# A minibinder against a Nostocales iron ABC transporter substrate-binding protein

## The binding surface

The binder covers a short hydrophobic helix on the target, a neighbouring loop rich in cysteine and glycine, and a rim of lysines and arginine. The target is an iron ABC transporter substrate-binding protein from Nostocales, possibly a single domain of it, and the binder is an 85-residue helical miniprotein. All structures here are predicted, and every reported effect rests on a model's assessment of the interface rather than on measurement.

Target sequence: MGNITFVKENQEVIAADGANLRQKALQNNIDIYKLFGKMMNCGGYGQCGCCVVEVVEGMENLSPRTDAENRLLKKKPENCRLACQTLVNGPVSVVTKP

Starting binder: DMKFKSFNEFKAFARGMMKYLVKNYVKDPDAFVDRAMDKVLKRMDKDDLDGAMIALDDVMTEEFAGFPEKDLMRRFPEFMKKLLQ

Folding the sequences together gives this model.
């Protein structure tokens, strides 16, 4: 168990181990999508790449990157994750809409 | 739901969507869309659909920043309805 800190929103969310980062963000009214992603996100299936977050602390507490993330995030910094593909197993701080 | 079968289909969708959304805010929507699409194509590997949606999302965030987001969000379903007719 650990807090997810959404840095831009200055908000902490409590998450049980295995919590899906996208689901926790949406459940807590954290705006994770930019304009087009708000219009056309894939619903969390890892196909569109619109749920990008930057991990600033706690990368070691996250599930391993998925094949979808490796494919979709190849043009993004290495500390970026897709929230829909990311399970949280401890404290983490993320920046939405990087 | 929206999965593109070809890169040409993606380009046609992206151009049509942006043109519809921007037409009330710029004097030359075609020129605006041409510039925006050029930026999209420069941010992705050639014909790489995996990167296309992320590139489009980033470019639209930048290029549409000066327009009212609530209006764009309200009008997007109108575009989709016309597209599917």

The target's short helix presents Leu35, Phe36, Met39 and Met40, which meet nonpolar side chains from binder helices 1, 3 and 4. Binder aspartates face the target's Lys34, Arg71, Lys74, Lys75 and Lys76. Each variant is made from, and compared with, the current lead, which at first is the starting design. Mutations are always in the binder.

## The methionine patch and the acidic face of helix 3

The first variant is Phe76→Arg, in helix 4, where the phenylalanine lies against target Met39 and Met40. It scores far below the starting design and is dropped. The arginine still touches Met39 and hydrogen-bonds to its backbone, but it gives up Met40, which binder Met80 now contacts. A flexible, charged side chain is probably a poor substitute for a broad ring spanning both methionines.

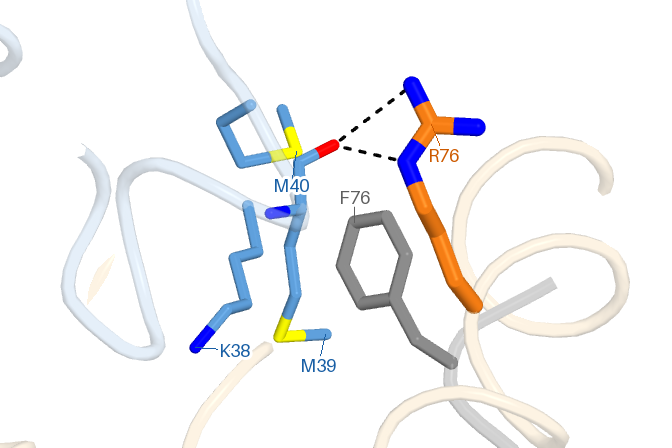
Phe76→Arg beside target Lys38, Met39 and Met40, with the old side chain in gray, the new one in orange and target residues in blue. In every panel, a dashed line is a polar contact in that particular model; the discussion ignores those that don't recur across predictions.

Asp57→Glu lengthens a helix 3 side chain that touches target Lys34, Phe36 and Cys50 and hydrogen-bonds to the backbone of Phe36 and Gly37. The predicted effect is negative, so aspartate stays. Glutamate keeps the Phe36 and Cys50 contacts but loses Lys34 and the hydrogen bonds. With the charge unchanged, the likely problem is reach: an extra methylene carries the carboxylate out of register with the target backbone.

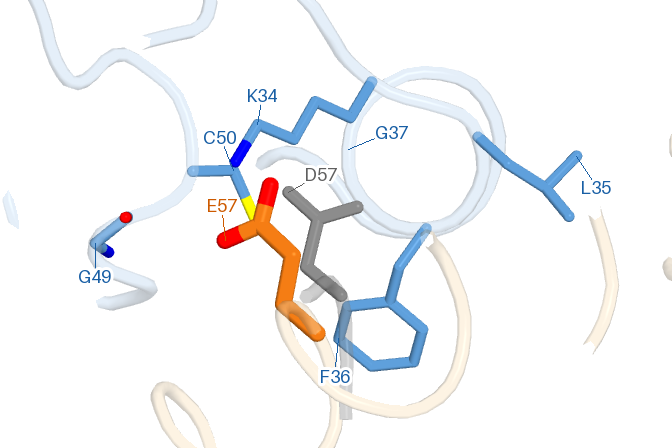
Asp57→Glu with target Lys34, Phe36, Gly37 and Cys50.

At the next position, Asp58→His replaces a residue that forms salt bridges with target Lys34 and Lys76. This variant is less likely to bind, by the model, and is not kept. Histidine only grazes Lys34, so it appears to surrender the ion pairs while offering little in their place.

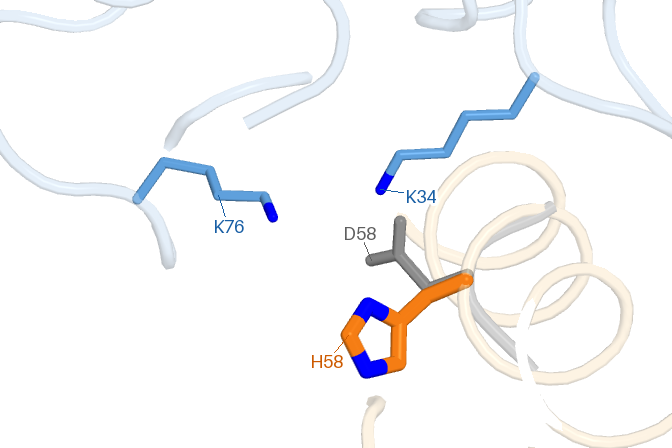
Asp58→His with target Lys34 and Lys76.

Phe76→Val puts a small, nonpolar residue in place of the ring over target Met39 and Met40. It underperforms in silico by a wide margin and is discarded. Valine reaches only Met39, and binder Met80 again picks up Met40. Taken with the arginine result, this suggests that the site needs a large nonpolar surface and that hydrophobicity alone is insufficient.

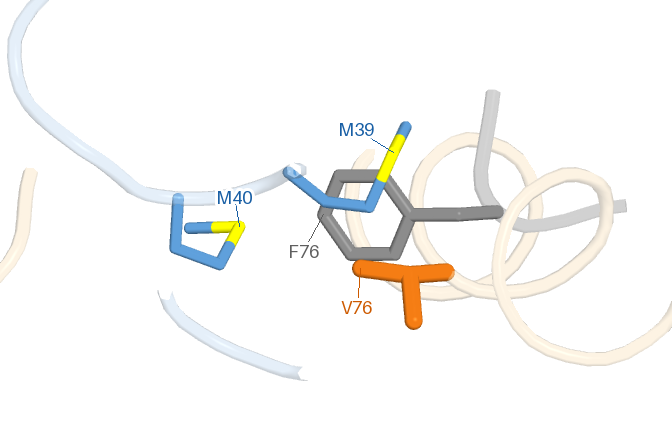
Phe76→Val with target Met39 and Met40.

## Around the target's hydrophobic helix

Phe13→Thr/Leu72→Ser makes two nonpolar positions small and polar. Phe13, in helix 1, rests on target Phe36 and Met40, while binder Leu72, in helix 4, rests on target Leu35. The variant is expected to be a much weaker binder, and the lead is unchanged. Neither new residue keeps a steady hold on the target. Binder Met73, Phe76 and Met80 gain contacts along the same helix, but Asp57 loses its hydrogen bond to target Gly37 and Glu69 its salt bridge to target Lys38. Thinner hydrophobic cover is a plausible cause, though the two mutations cannot be separated.

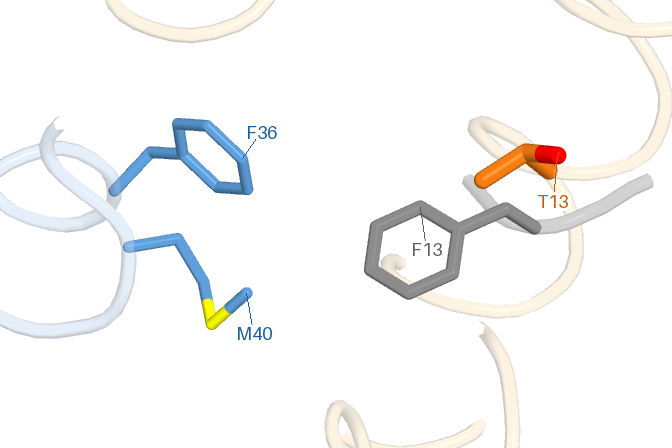
Phe13→Thr with target Phe36 and Met40.

Leu21→Ile/Phe76→Val alters two residues that touch target Met39, one from helix 1 and one from helix 4, the latter also covering Met40. The pair scores below the lead and is set aside. Ile21 has no stable target contact, while Val76 touches Phe36 and Met39, and binder Asp50 gains a salt bridge to target Lys74. The penalty is smaller than for Phe76→Val alone, perhaps because of this repacking, but the contacts do not settle why.

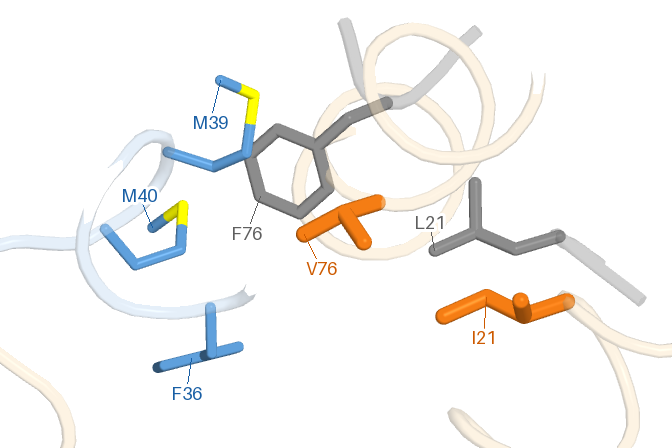
Leu21→Ile/Phe76→Val with target Phe36, Met39 and Met40.

In Met53→Tyr/Phe76→Val, the same valine is combined with a change in helix 3, where Met53 lies against target Phe36 and Cys48. The predicted effect is strongly negative, and neither mutation is retained. Tyrosine keeps the methionine's partners, Val76 touches only Met39, and binder Asp57 loses its hydrogen bond to target Gly37. Since the valine alone carries a large penalty, the result says little about tyrosine except that it provides no rescue.

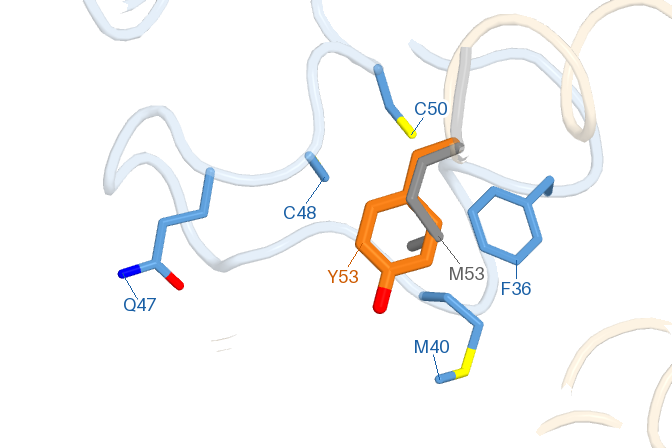
Met53→Tyr with target Phe36, Met40, Cys48 and Cys50.

## Helix 3 and the N-terminus

Thr61→Asp introduces a negative charge at a helix 3 position that touches target Lys34. The variant outperforms the starting design in silico and becomes the current lead. Asp61 remains against Lys34 without forming a salt bridge. Elsewhere, binder Asp50, Glu69 and Met73 gain packing on target Leu72, Lys38 and Leu35, respectively, while target Phe36 loses its contact with Phe13 and its backbone hydrogen bond to Asp57. General attraction to the lysine-rich rim may account for the gain, together with this resettling of the interface.

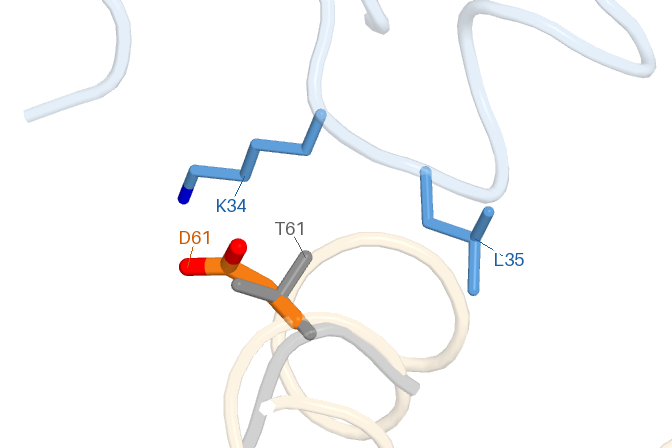
Thr61→Asp with target Lys34 and Leu35.

Leu56→Ser shrinks a helix 3 residue that sits against target Phe36. By the model, this design is more likely to bind, and the serine is carried forward alongside Asp61. Ser56 still touches Phe36, and new contacts form between binder Phe10 and target Phe36, binder Met17 and target Met39, and binder Phe4 and target Met40. Binder Asp50 stops packing on target Arg71. The smaller side chain may make room for the target's ring, letting helix 1 and the N-terminal loop close over the hydrophobic patch.

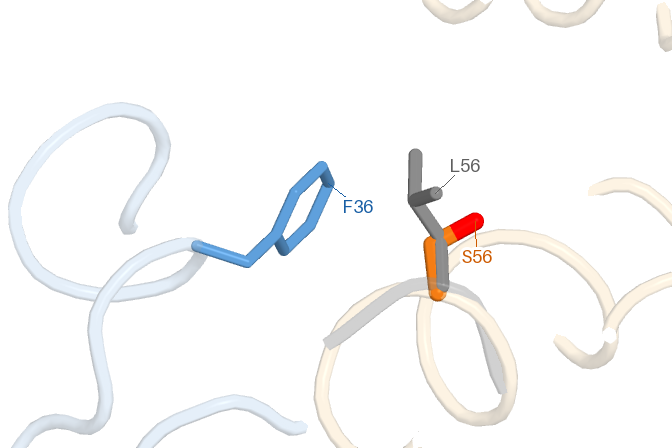
Leu56→Ser with target Phe36.

Asp1→His/Ile54→Val changes the N-terminal residue, which has no steady target contact, and a helix 3 residue that touches target Gly49 and Leu72. The variant scores above the current lead and replaces it. His1 packs against target Cys42 and Tyr45 and hydrogen-bonds to the Cys42 backbone, while Val54 keeps only target Leu72. Binder Met53 leaves target Phe36, and a close approach of like charges, binder Glu69 and target Asp31, disappears. The new foothold on the loop and the relieved repulsion could both help, but neither mutation can be credited alone.

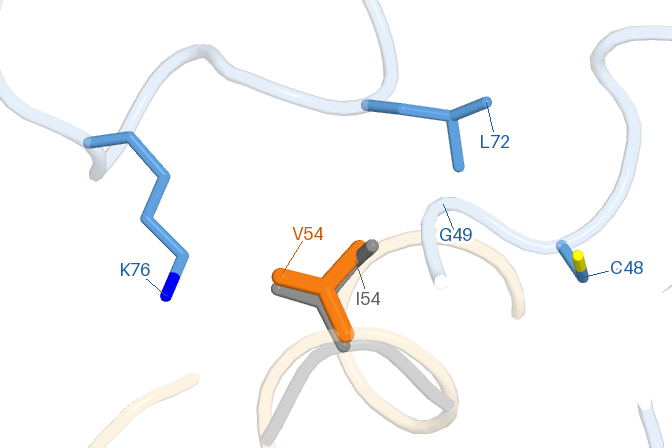
Ile54→Val with target Cys48, Gly49 and Leu72.

His1→Gln then replaces the histidine that lies on target Cys42 and Tyr45. The prediction is essentially unchanged, and histidine is retained. Glutamine preserves the packing and backbone hydrogen bond at Cys42 and trades Tyr45 for a hydrogen bond to target Gln47. Either polar residue seems able to serve at this loop.

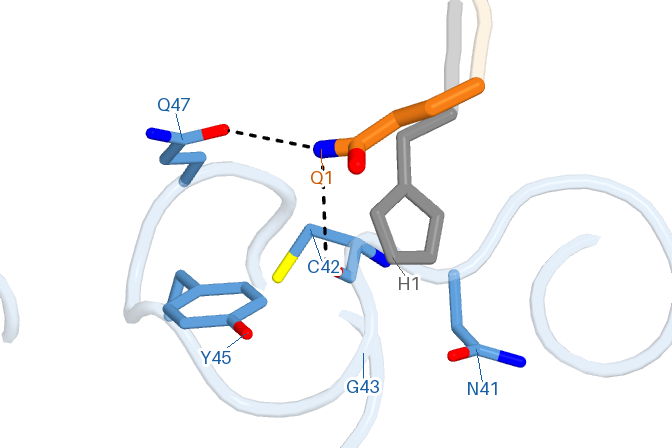
His1→Gln with target Cys42, Tyr45 and Gln47.

## The lysine rim and the backbone at Gly37

Asp58→Trp places a large aromatic residue where aspartate pairs with target Lys34 and Lys76. It scores about level with the current lead, which stays in place. The salt bridges are gone, but the indole lies against target Val52, Lys76 and Pro98. This packing may repay the lost ion pairs, as histidine did not in the starting design.

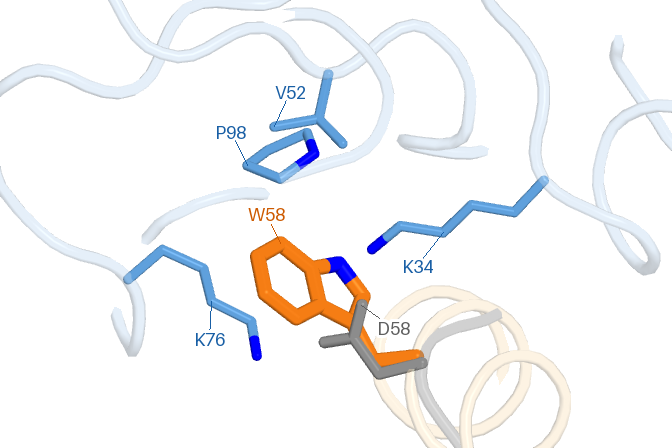
Asp58→Trp with target Lys34, Val52, Lys76 and Pro98.

Asp57→Tyr/Met73→Ile changes the aspartate that touches target Lys34, Phe36 and Cys50 and hydrogen-bonds to Gly37, along with a helix 4 methionine on target Leu35, Lys38 and Met39. The model rates this variant far less likely to bind, and it is abandoned. Ile73 keeps the methionine's partners. Tyr57 loses Lys34 and Gly37, reaching instead to Cys48 and Met40 and hydrogen-bonding to the Met40 backbone. Binder Met17, Leu21 and Asp61 gain interactions, but Phe4 and Phe10 lose their packing and His1 its hydrogen bond. The bulky tyrosine is the likelier cause of this rearrangement, although it is not tested alone.

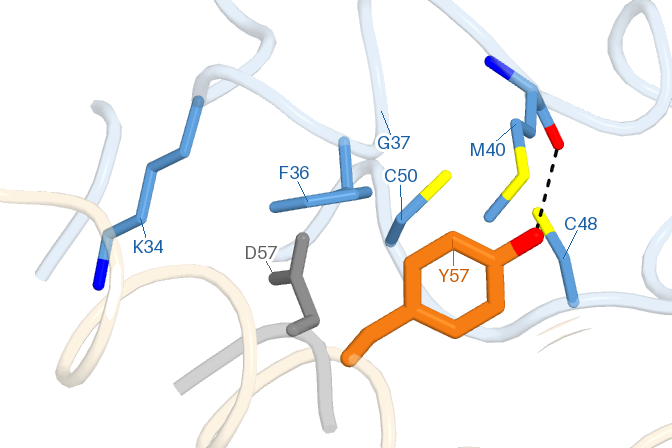
Asp57→Tyr with target Phe36, Gly37, Met40, Cys48 and Cys50.

Asp57→Glu is now made in the current lead, where the aspartate has those same contacts, including the hydrogen bond to target Gly37. The variant is expected to be a weaker binder and is not adopted. This time glutamate retains target Lys34, Phe36 and Cys50, and binder Asp61 gains a salt bridge to Lys34, yet the Gly37 bond is again missing. Its loss in both backgrounds points to the short aspartate's fit against the backbone as the important feature.

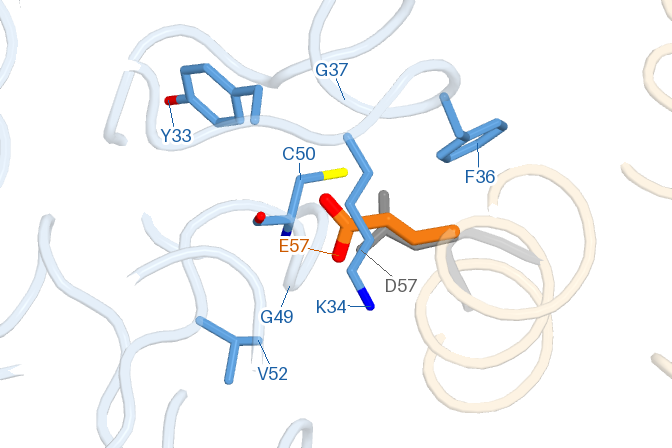
Asp57→Glu with target Lys34, Phe36, Gly37 and Cys50.

## The edges of the interface

Lys3→Ser shortens a residue in the N-terminal loop that only brushes target Gln47. The predicted effect is neutral, and the lead keeps its lysine. Serine makes no steady contact, and binder His1 loses its hydrogen bond to target Cys42. Both that bond and the lysine therefore appear to contribute little.

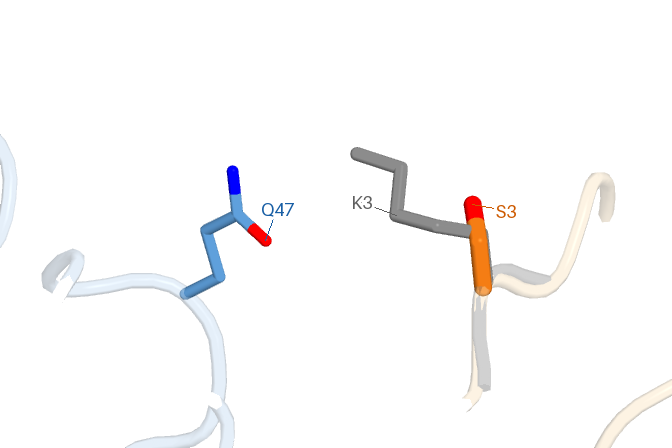
Lys3→Ser with target Gln47.

Phe13→Tyr/Met44→Lys adds a hydroxyl to the helix 1 ring on target Met40 and a positive charge to a loop position that just reaches target Lys75. The pair underperforms in silico and is not carried forward. Both residues keep their predecessors' contacts, and the His1 hydrogen bond is lost, as it was without cost in the previous variant. The contacts thus leave the decline unexplained. A hydroxyl in a nonpolar patch or a lysine near the basic rim could each be responsible.

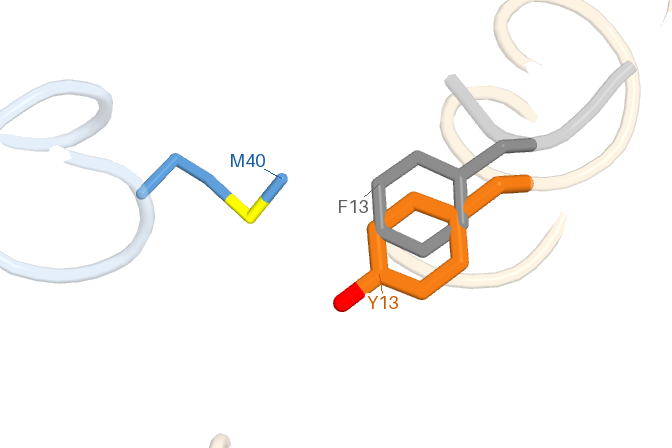
Phe13→Tyr with target Met40.

## What the target asks of a binder

The best design overall carries Asp1→His/Ile54→Val/Leu56→Ser/Thr61→Asp. It scores far above the starting design, and its interface is predicted with confidence.

Final binder: HMKFKSFNEFKAFARGMMKYLVKNYVKDPDAFVDRAMDKVLKRMDKDDLDGAMVASDDVMDEEFAGFPEKDLMRRFPEFMKKLLQ

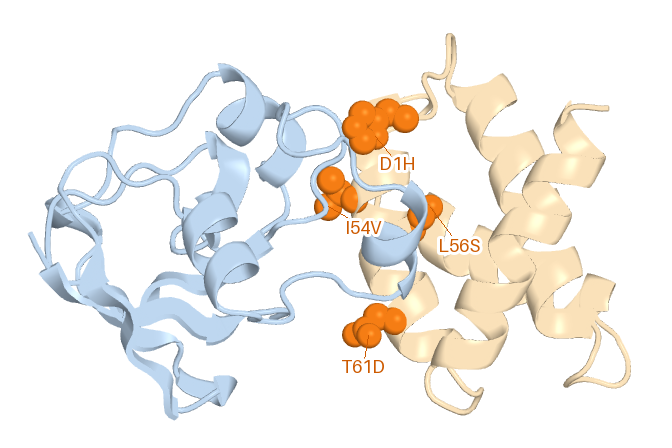
The final complex, with the target in pale blue, the binder in pale orange and side chains that differ from the start as orange spheres.

The predictions favor broad nonpolar cover of target Leu35, Phe36, Met39 and Met40. Binder Phe76 is the clearest requirement, supported by Met2, Phe4, Phe10, Phe13, Met17, Leu21, Met60, Phe64, Leu72 and Met73, most of which are not tested individually. More bulk is not always preferred: beside target Phe36, serine at binder position 56 scores above leucine.

Among polar contacts, the model favors aspartate at binder position 57, where it can hydrogen-bond to the backbone of target Gly37, and at position 61, beside target Lys34. Binder Asp45, Asp48, Asp50, Asp58 and Glu69 complement the surrounding lysines and arginine, though tryptophan does about as well at position 58. The N-terminus is more permissive, accepting histidine or glutamine at position 1 and lysine or serine at position 3.

The predictions argue against a small or charged residue at binder position 76, a longer side chain at 57, and removing the charge at 58 without adding packing. With less certainty, because those mutations come in pairs, they also argue against making the hydrophobic contacts at binder positions 13 and 72 polar, or adding positive charge near the target's basic rim.